A glutamate on one helix of the dipteran protein enhancer of rudimentary-like marks the site that a nanobody addresses here. The site runs from this acidic helix, across a hydrophobic patch, to the open edge of a β-strand.

Target sequence: MSHTILLVQPGACPQSRTFCDYESLNECMEGVCKSYEDHLKKLYPNKRTIKYEIGQLFDFIDTMRDICCLVYQKTTRTYAPFNKKWIKDKLYVMLRSAS

Starting nanobody: QLQLVESGGGLVQAGGSLRLSCTASGFTFKAGWFRQGPGKEREFVASIFLSGRITYYADSVKGRFTISRDNAKNTLYLQMNSLKSEDTAVYYCATERVGLLLTILEGGAFYWGKGTRVTVSS

Structure prediction before any mutation:
Amino acid sequence: MSHTILLVQPGACPQSRTFCDYESLNECMEGVCKSYEDHLKKLYPNKRTIKYEIGQLFDFIDTMRDICCLVYQKTTRTYAPFNKKWIKDKLYVMLRSAS
Amino acid sequence: QLQLVESGGGLVQAGGSLRLSCTASGFTFKAGWFRQGPGKEREFVASIFLSGRITYYADSVKGRFTISRDNAKNTLYLQMNSLKSEDTAVYYCATERVGLLLTILEGGAFYWGKGTRVTVSS
């Protein structure tokens, strides 16, 4: 279980920077999905069911000025940084393996 | 073949509590509970992601129901408190078989159990 910190800057303003921490990498990736799903619910508040494809999630991630995660490395007792591309790759693997 | 078996339903007085369980051969990225009342369409109750930490609830049950899962036991739970007559329904355990297509709140669940009946008397 690797404590994971997600760092997000949605827009150009540095004051928009935020973070969330998770007990595991998998929970962090679920958190990214939830963030997009919350966004969709705000866009379409009257829809009872919203379906989306992973490509739409990736497009949403690309709208952010910056996004990365810090994953705890037990062997070094440090956090390793991973970029947007790595996050997308991890999401892809997780969502395909769930099918 | 994926199989889901619900249990824990029964007759309960309004204001009471029940805990539903669902044992499965495996759950996917999202799992949840749906219900179908007499003469009504099946409706969403609650869902939970694989980690067990991120959840969704229908407004009608928020604050009263709690979804949880035990991945070691391949078991999904629904704790139902402060039950109302409107909660009378057959409750279905479900898990989504959605490759790269995801669903929010309702729909998208592909595998269903046989259901467990909950009757709330006034």

All structures and effects described below are predictions from a structural model, and none has been verified by measurement. Residues are numbered sequentially along each chain, without an antibody numbering scheme.

In the starting design, the binder's Phe29, Phe49, Leu50, Ser51 and Ile54 surround that glutamate, target Glu30. In the binder's long third loop, CDR3, the backbones of Leu100, Leu102 and Ile104 pair with those of target Ile54, Tyr52 and Ile50. Each design is made from and compared with the working design, the best so far.

If we introduce Gly99 to Asn, Leu100 to Gly and Leu101 to Thr into the binder, predicted binding stays about steady. Gly100 keeps the backbone hydrogen bond with target Ile54 but gives up the leucine's packing against that residue, Tyr92, Leu95 and Arg96. Thr101 trades contact with target Lys51 for a hydrogen bond to Glu53, which may compensate, while Asn99 only grazes the target. A tie is not carried forward.

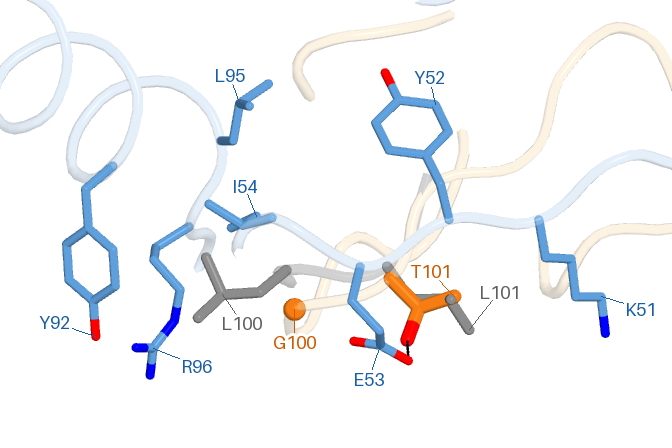
Leu100 to Gly and Leu101 to Thr, with old side chains gray, new ones orange, and target residues, including Lys51, Glu53, Ile54 and Leu95, blue. Only one of the repeated predictions is pictured each time, with dashes for its possible hydrogen bonds; the description keeps to bonds found in a majority of the models.

In the variant with Phe29 to Trp, Lys30 to Tyr and Leu102 to Phe, the modelled interaction is greatly weakened. No reliable pose emerges, so only the old contacts offer clues. Tyrosine cannot reproduce the lysine's salt bridge with target Glu37, and tryptophan may crowd the space among target Glu30, Cys33, Met94 and Leu95.

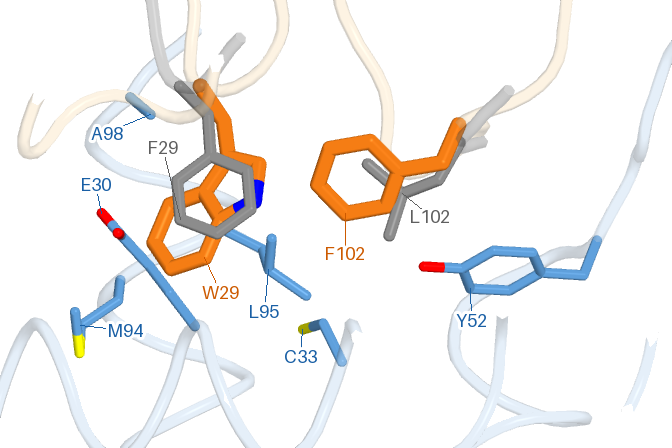
Phe29 to Trp and Leu102 to Phe, with target Glu30, Cys33, Tyr52, Met94 and Leu95.

Judged against the working design, Leu101 to Lys, Leu102 to Asp and Leu105 to Gln confer much poorer predicted binding. The original leucines rest against target Lys51, the Tyr52 and Leu95 pair, and Lys41, respectively. The new placement is uncertain, but a carboxylate on the hydrophobic patch and a lysine beside another lysine are both plausible costs.

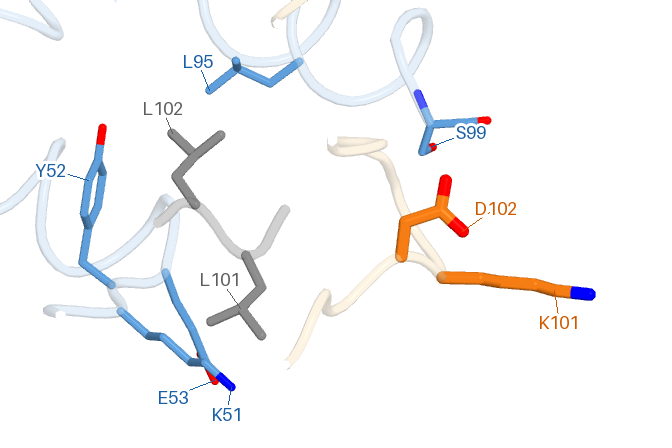
Leu102 to Asp and Leu101 to Lys, laid onto the earlier pose, with target Lys51, Tyr52 and Leu95.

Predicted affinity after Lys30 to Ile and Thr55 to Ala: reduced. Thr55 only brushes target Lys34, so losing the salt bridge from binder Lys30 to target Glu37 seems the likelier cause, although there is no dependable structure to check.

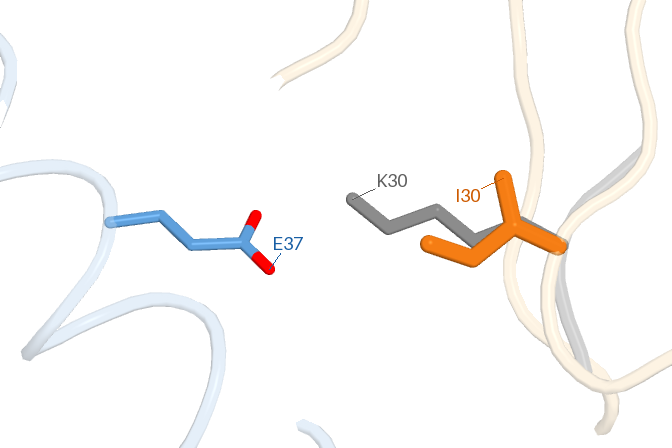
Lys30 to Ile beside target Glu37.

The replacement here is Ile104 to Leu, and computed binding roughly holds. Leucine keeps the backbone bond with target Ile50 and the packing against Glu37, Lys41 and Ile50, but loses Leu40 and Tyr52. Small contacts shift elsewhere too. The position appears to accept a differently branched side chain of the same size, without benefit.

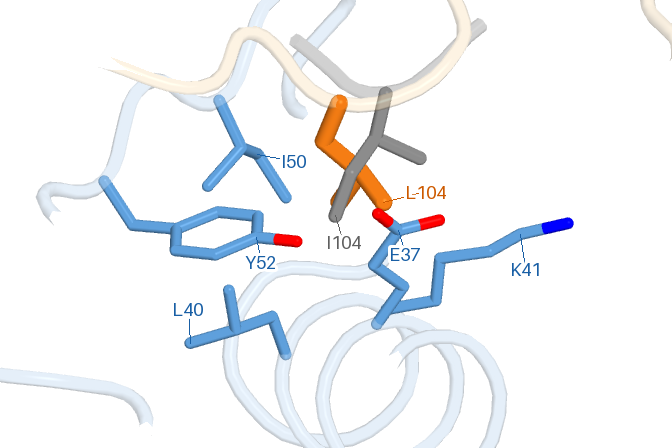
Ile104 to Leu among target Glu37, Leu40, Lys41, Ile50 and Tyr52.

If we introduce Phe49 to Met, Leu102 to Ala and Ile104 to Pro, we expect far looser binding. Proline lacks an amide hydrogen and may break the backbone pairing with target Ile50, while alanine is probably too short to cover target Tyr52 and Leu95. Methionine also removes the ring lying against target Glu30 and Cys33. The pose is unresolved, and these costs cannot be separated.

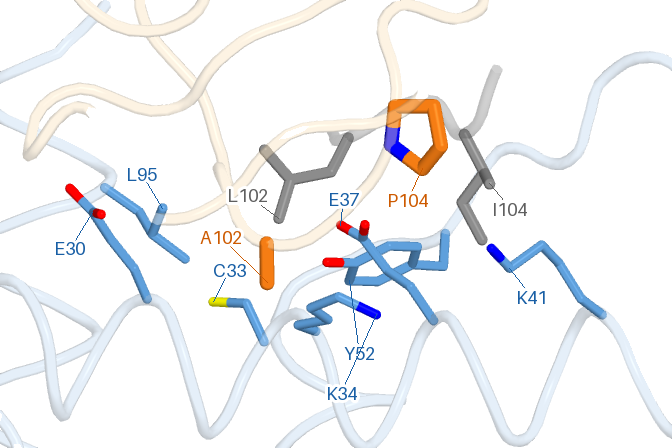
Ile104 to Pro and Leu102 to Ala, laid onto the earlier pose, with target Glu37, Lys41, Tyr52 and Leu95.

In the design with Thr28 to Ser, Phe49 to Leu and Ser51 to Glu, the predicted interaction is much weaker. Ser51 originally touches target Glu27 and hydrogen-bonds to Glu30, so a glutamate there would probably be repelled. Losing the Phe49 ring may add to this, whereas Thr28 has little contact to lose. The model offers no trustworthy geometry.

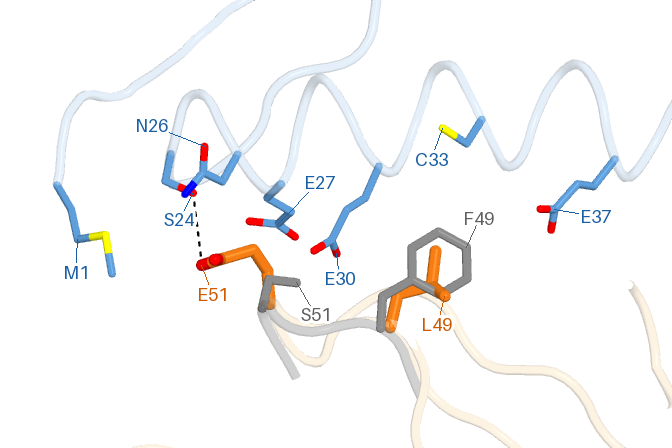
Ser51 to Glu and Phe49 to Leu, with target Asn26, Glu27, Glu30 and Cys33.

Against the working design, Leu100 to Asp and Glu106 to Phe confer sharply diminished binding in the model, with no settled pose. Glu106 only skims target Arg48 and Thr49, while Leu100 lies against target Ile54, Tyr92, Leu95 and Arg96. Since a design with Gly100 holds steady, placing a charge on this largely nonpolar surface may cost more than removing the leucine.

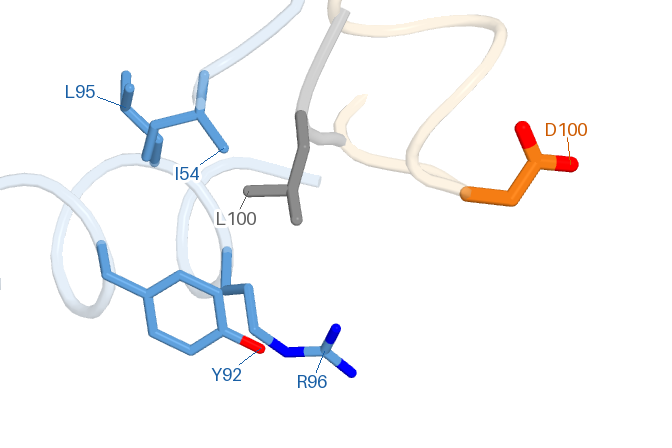
Leu100 to Asp, laid onto the earlier pose, with target Ile54, Tyr92, Leu95 and Arg96.

Computed affinity after Gly99 to Leu and Leu102 to Trp: essentially unchanged. Trp102 retains the backbone bond with target Tyr52 and the packing against Tyr52 and Leu95, so a large ring can fit. Leu99 adds contact with target Leu95 and Arg96, but packing elsewhere against target Glu27, Leu40 and Tyr92 is lost, perhaps cancelling the gain.

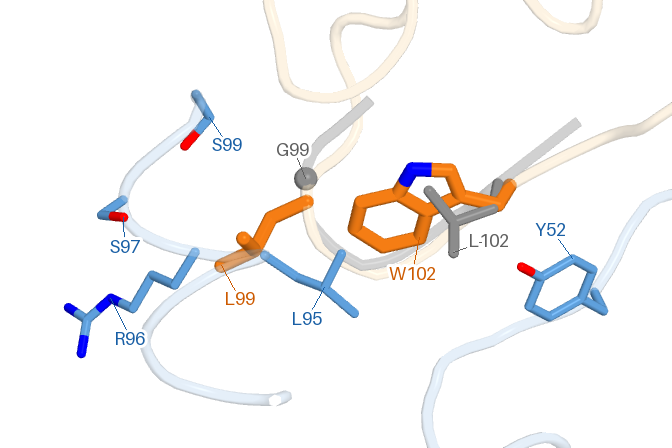
Leu102 to Trp and Gly99 to Leu, with target Tyr52, Leu95 and Arg96.

For Leu50 to Ile, the prediction is that binding holds at about the same level. The backbone hydrogen bond from this position to target Glu30 fades to a light touch. Nearby binder residues pick up contacts with target Glu23, Glu27 and Lys34, which may make up the difference.

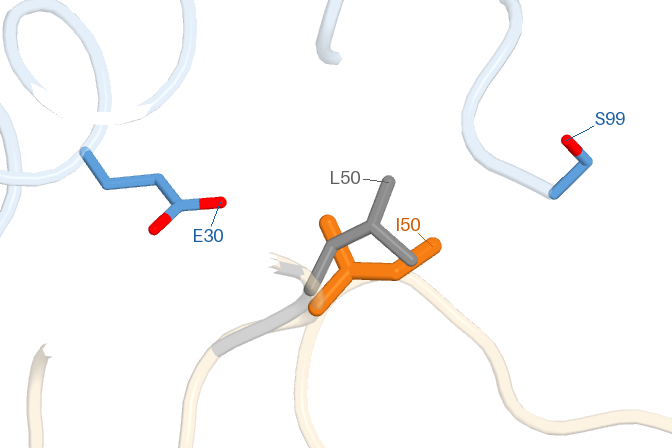
Leu50 to Ile, with target Glu30 and Ser99.

If we introduce Phe49 to His, the model gives looser binding. Phenylalanine lies against target Glu30 and Cys33, and histidine cannot be placed with confidence. Because this replacement stands alone, the loss belongs to it, probably because a smaller, more polar ring covers the helix less well.

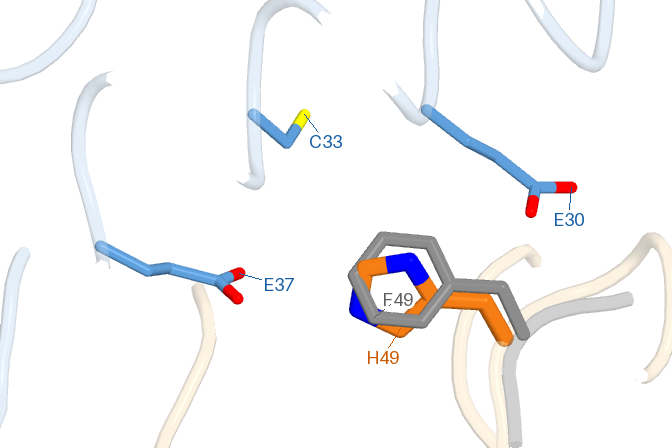
Phe49 to His, with target Glu30, Cys33 and Glu37.

In the variant with binder Ile54 to Lys, Leu100 to Asp and Gly107 to Leu, the computed interaction is severely weakened. Asp100 again brings charge to a hydrophobic contact, and lysine replaces a compact side chain that sits between target Glu30 and Lys34. Gly107 has no stable contact beforehand. Without a credible pose, any of the three could contribute.

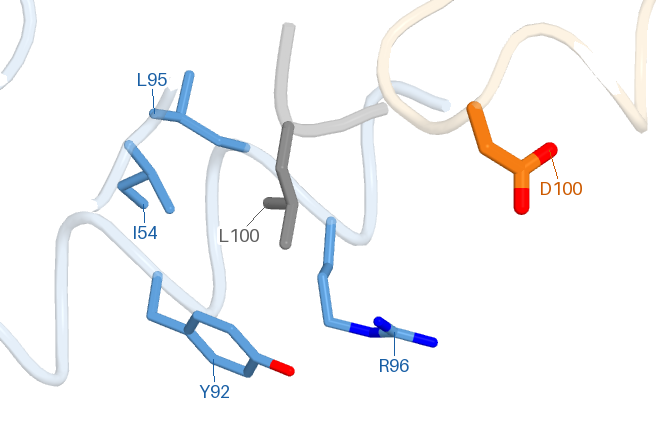
Leu100 to Asp, overlaid on the earlier pose, beside target Ile54, Tyr92, Leu95 and Arg96.

Judged against the working design, Gly99 to Arg confers no real change in predicted binding. Arginine merely brushes target Leu95 and Arg96, little more than glycine does, which suggests a permissive spot on the rim. Elsewhere, binder Tyr56 loses its hydrogen bond to target Glu37 and gains contact with Lys34.

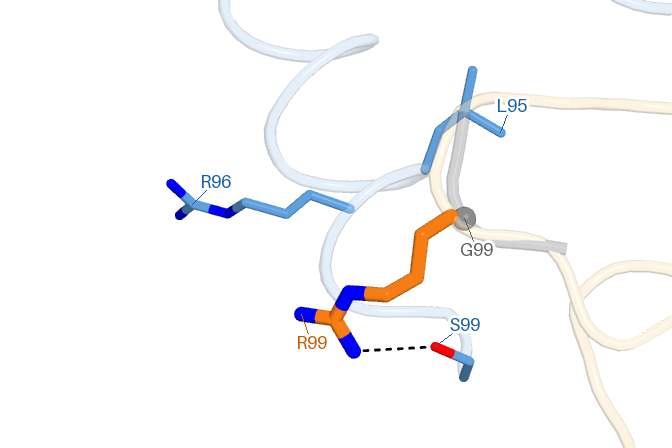
Gly99 to Arg, with target Leu95, Arg96 and Ser99.

Expected affinity after Thr28 to Phe, Ser51 to Met and Tyr56 to His: about the same. Phe28 gains a backbone bond with target Ala98, and Met51 spreads over target Asn26, Glu27 and Glu30. However, the side-chain hydrogen bonds from Ser51 to target Glu30 and from Tyr56 to target Glu37 disappear. Gains and losses seem to balance.

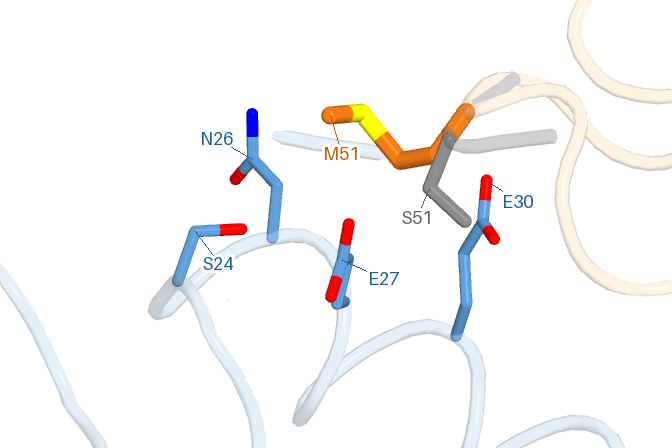
Ser51 to Met, with target Ser24, Asn26, Glu27 and Glu30.

This design carries binder Ile54 to Arg and Thr103 to Leu, and modelled binding worsens. Thr103 makes only glancing contact with target Thr49, Ile50 and Lys51. Arginine might be expected to suit target Glu30, but it would also lie near Lys34 and may pack less neatly than isoleucine. The pose is too uncertain to confirm this.

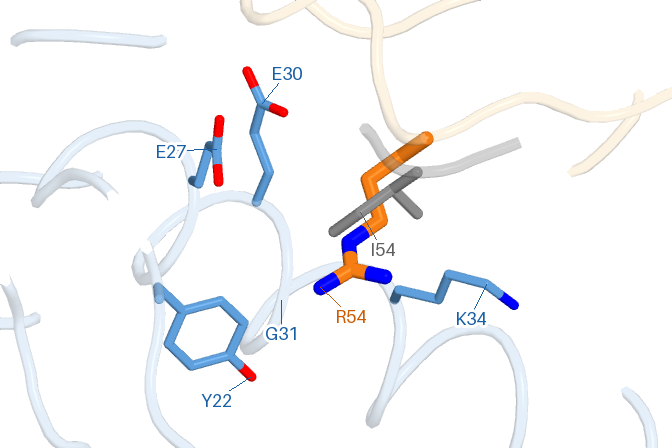
Binder Ile54 to Arg, with target Glu27, Glu30 and Lys34.

If we introduce binder Ile54 to Lys, Ile104 to Tyr and Gly107 to Lys, predicted binding becomes far looser, and no clear pose remains. Tyrosine may be too bulky for the niche that Ile104 fills among target Glu37, Leu40, Lys41, Ile50 and Tyr52. The new lysines are also suspects, since a positive charge at binder position 54 again accompanies a loss.

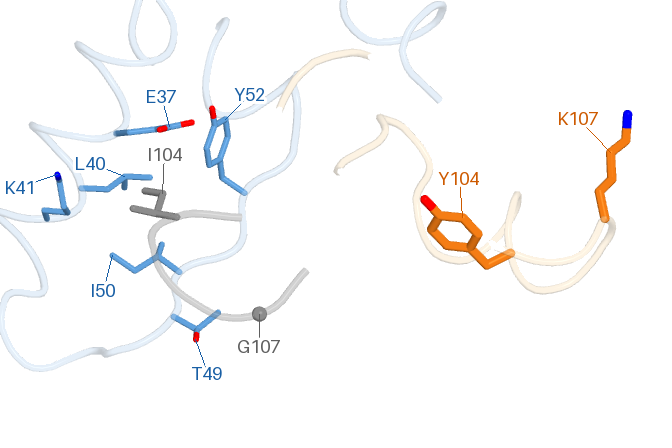
Ile104 to Tyr and Gly107 to Lys, laid onto the earlier pose, with target Leu40, Lys41, Thr49, Ile50 and Tyr52.

In the variant with Leu50 to Ser and Leu101 to Val, the predicted interaction is strengthened. Ser50 keeps the backbone bond to target Glu30 and adds one from its hydroxyl. Val101 gives up the leucine's packing against target Lys51 and sits lightly over the strand, where a β-branched residue may favor an extended backbone. Either could be responsible, and both enter the working design.

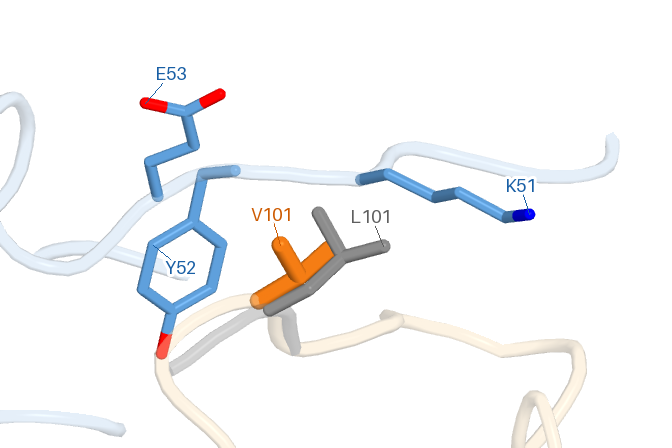
Leu101 to Val, with target Lys51, Tyr52 and Glu53.

Judged against this new working design, Phe110 to Asp confers improved binding in the model. Neither residue contacts the target steadily, and the only shift is that binder Tyr56 moves its hydrogen bond from target Glu37 to Asp38. The contacts therefore do not explain the gain, though longer-range attraction to target Lys51 is possible. Asp110 is kept.

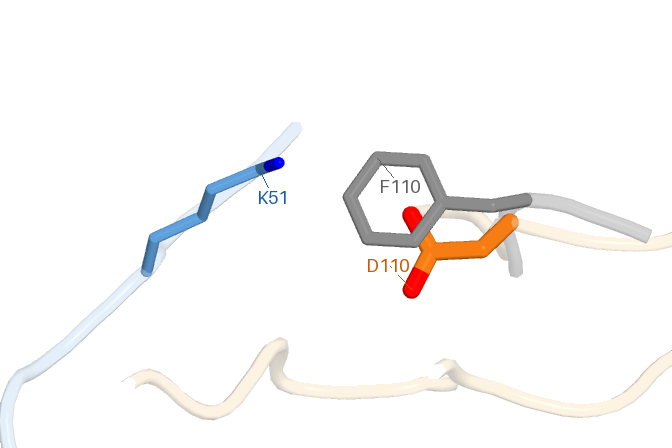
Phe110 to Asp near target Lys51, with the old binder laid onto the new pose.

Predicted affinity after Ser50 to Leu, Ser51 to Thr and Gly99 to Asn: improved. Restoring Leu50 removes a hydroxyl bond to target Glu30. Thr51 preserves the hydrogen bonds of Ser51 and extends its packing from target Glu27 to Asn26 and Glu30, plausibly through the added methyl group. Asn99 has no lasting contact. Elsewhere, binder Arg53 reaches target Tyr22 and the backbone of Asp21, and binder Asp110 forms a salt bridge with target Lys51. The three replacements share the credit and are all kept.

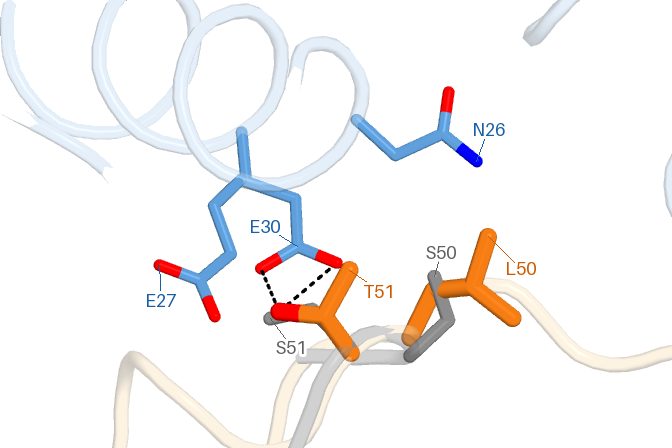
Ser51 to Thr and Ser50 to Leu, with target Asn26, Glu27 and Glu30.

This design is the best of the series. It differs from the start by Ser51 to Thr, Gly99 to Asn, Leu101 to Val and Phe110 to Asp. It is predicted to bind far better than the start, with moderate confidence in the modelled interface.

Final sequence: QLQLVESGGGLVQAGGSLRLSCTASGFTFKAGWFRQGPGKEREFVASIFLTGRITYYADSVKGRFTISRDNAKNTLYLQMNSLKSEDTAVYYCATERVNLVLTILEGGADYWGKGTRVTVSS

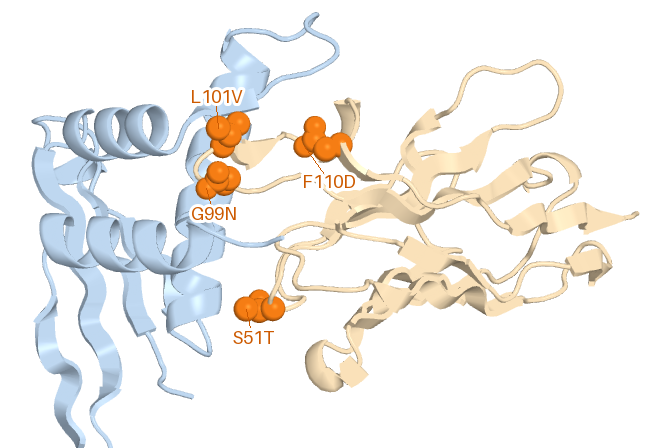
The final complex, with the target pale blue, the binder pale orange and side chains that differ from the start as orange spheres.

Along the target's strand, the predictions favor a CDR3 that pairs backbone to backbone through positions 100, 102 and 104 and presents hydrophobic side chains there. Leucine serves at 100, although glycine is tolerated in one combination. Leucine or tryptophan fits at 102, and isoleucine or leucine at 104. Valine is favorable or at least compatible at 101, position 99 is permissive, and aspartate at 110, near target Lys51, is the only replacement that shows a gain on its own.

Over the helix, the predictions favor keeping binder Phe29, Phe49 and Ile54 around target Glu30, a small hydroxyl-bearing residue such as threonine at 51, and binder Lys30 opposite target Glu37. They argue directly against histidine at 49. From combined replacements, and so less certainly, they also argue against acidic residues at binder positions 51, 100 and 102, basic residues at 54, proline or tyrosine at 104, and giving up the lysine at 30.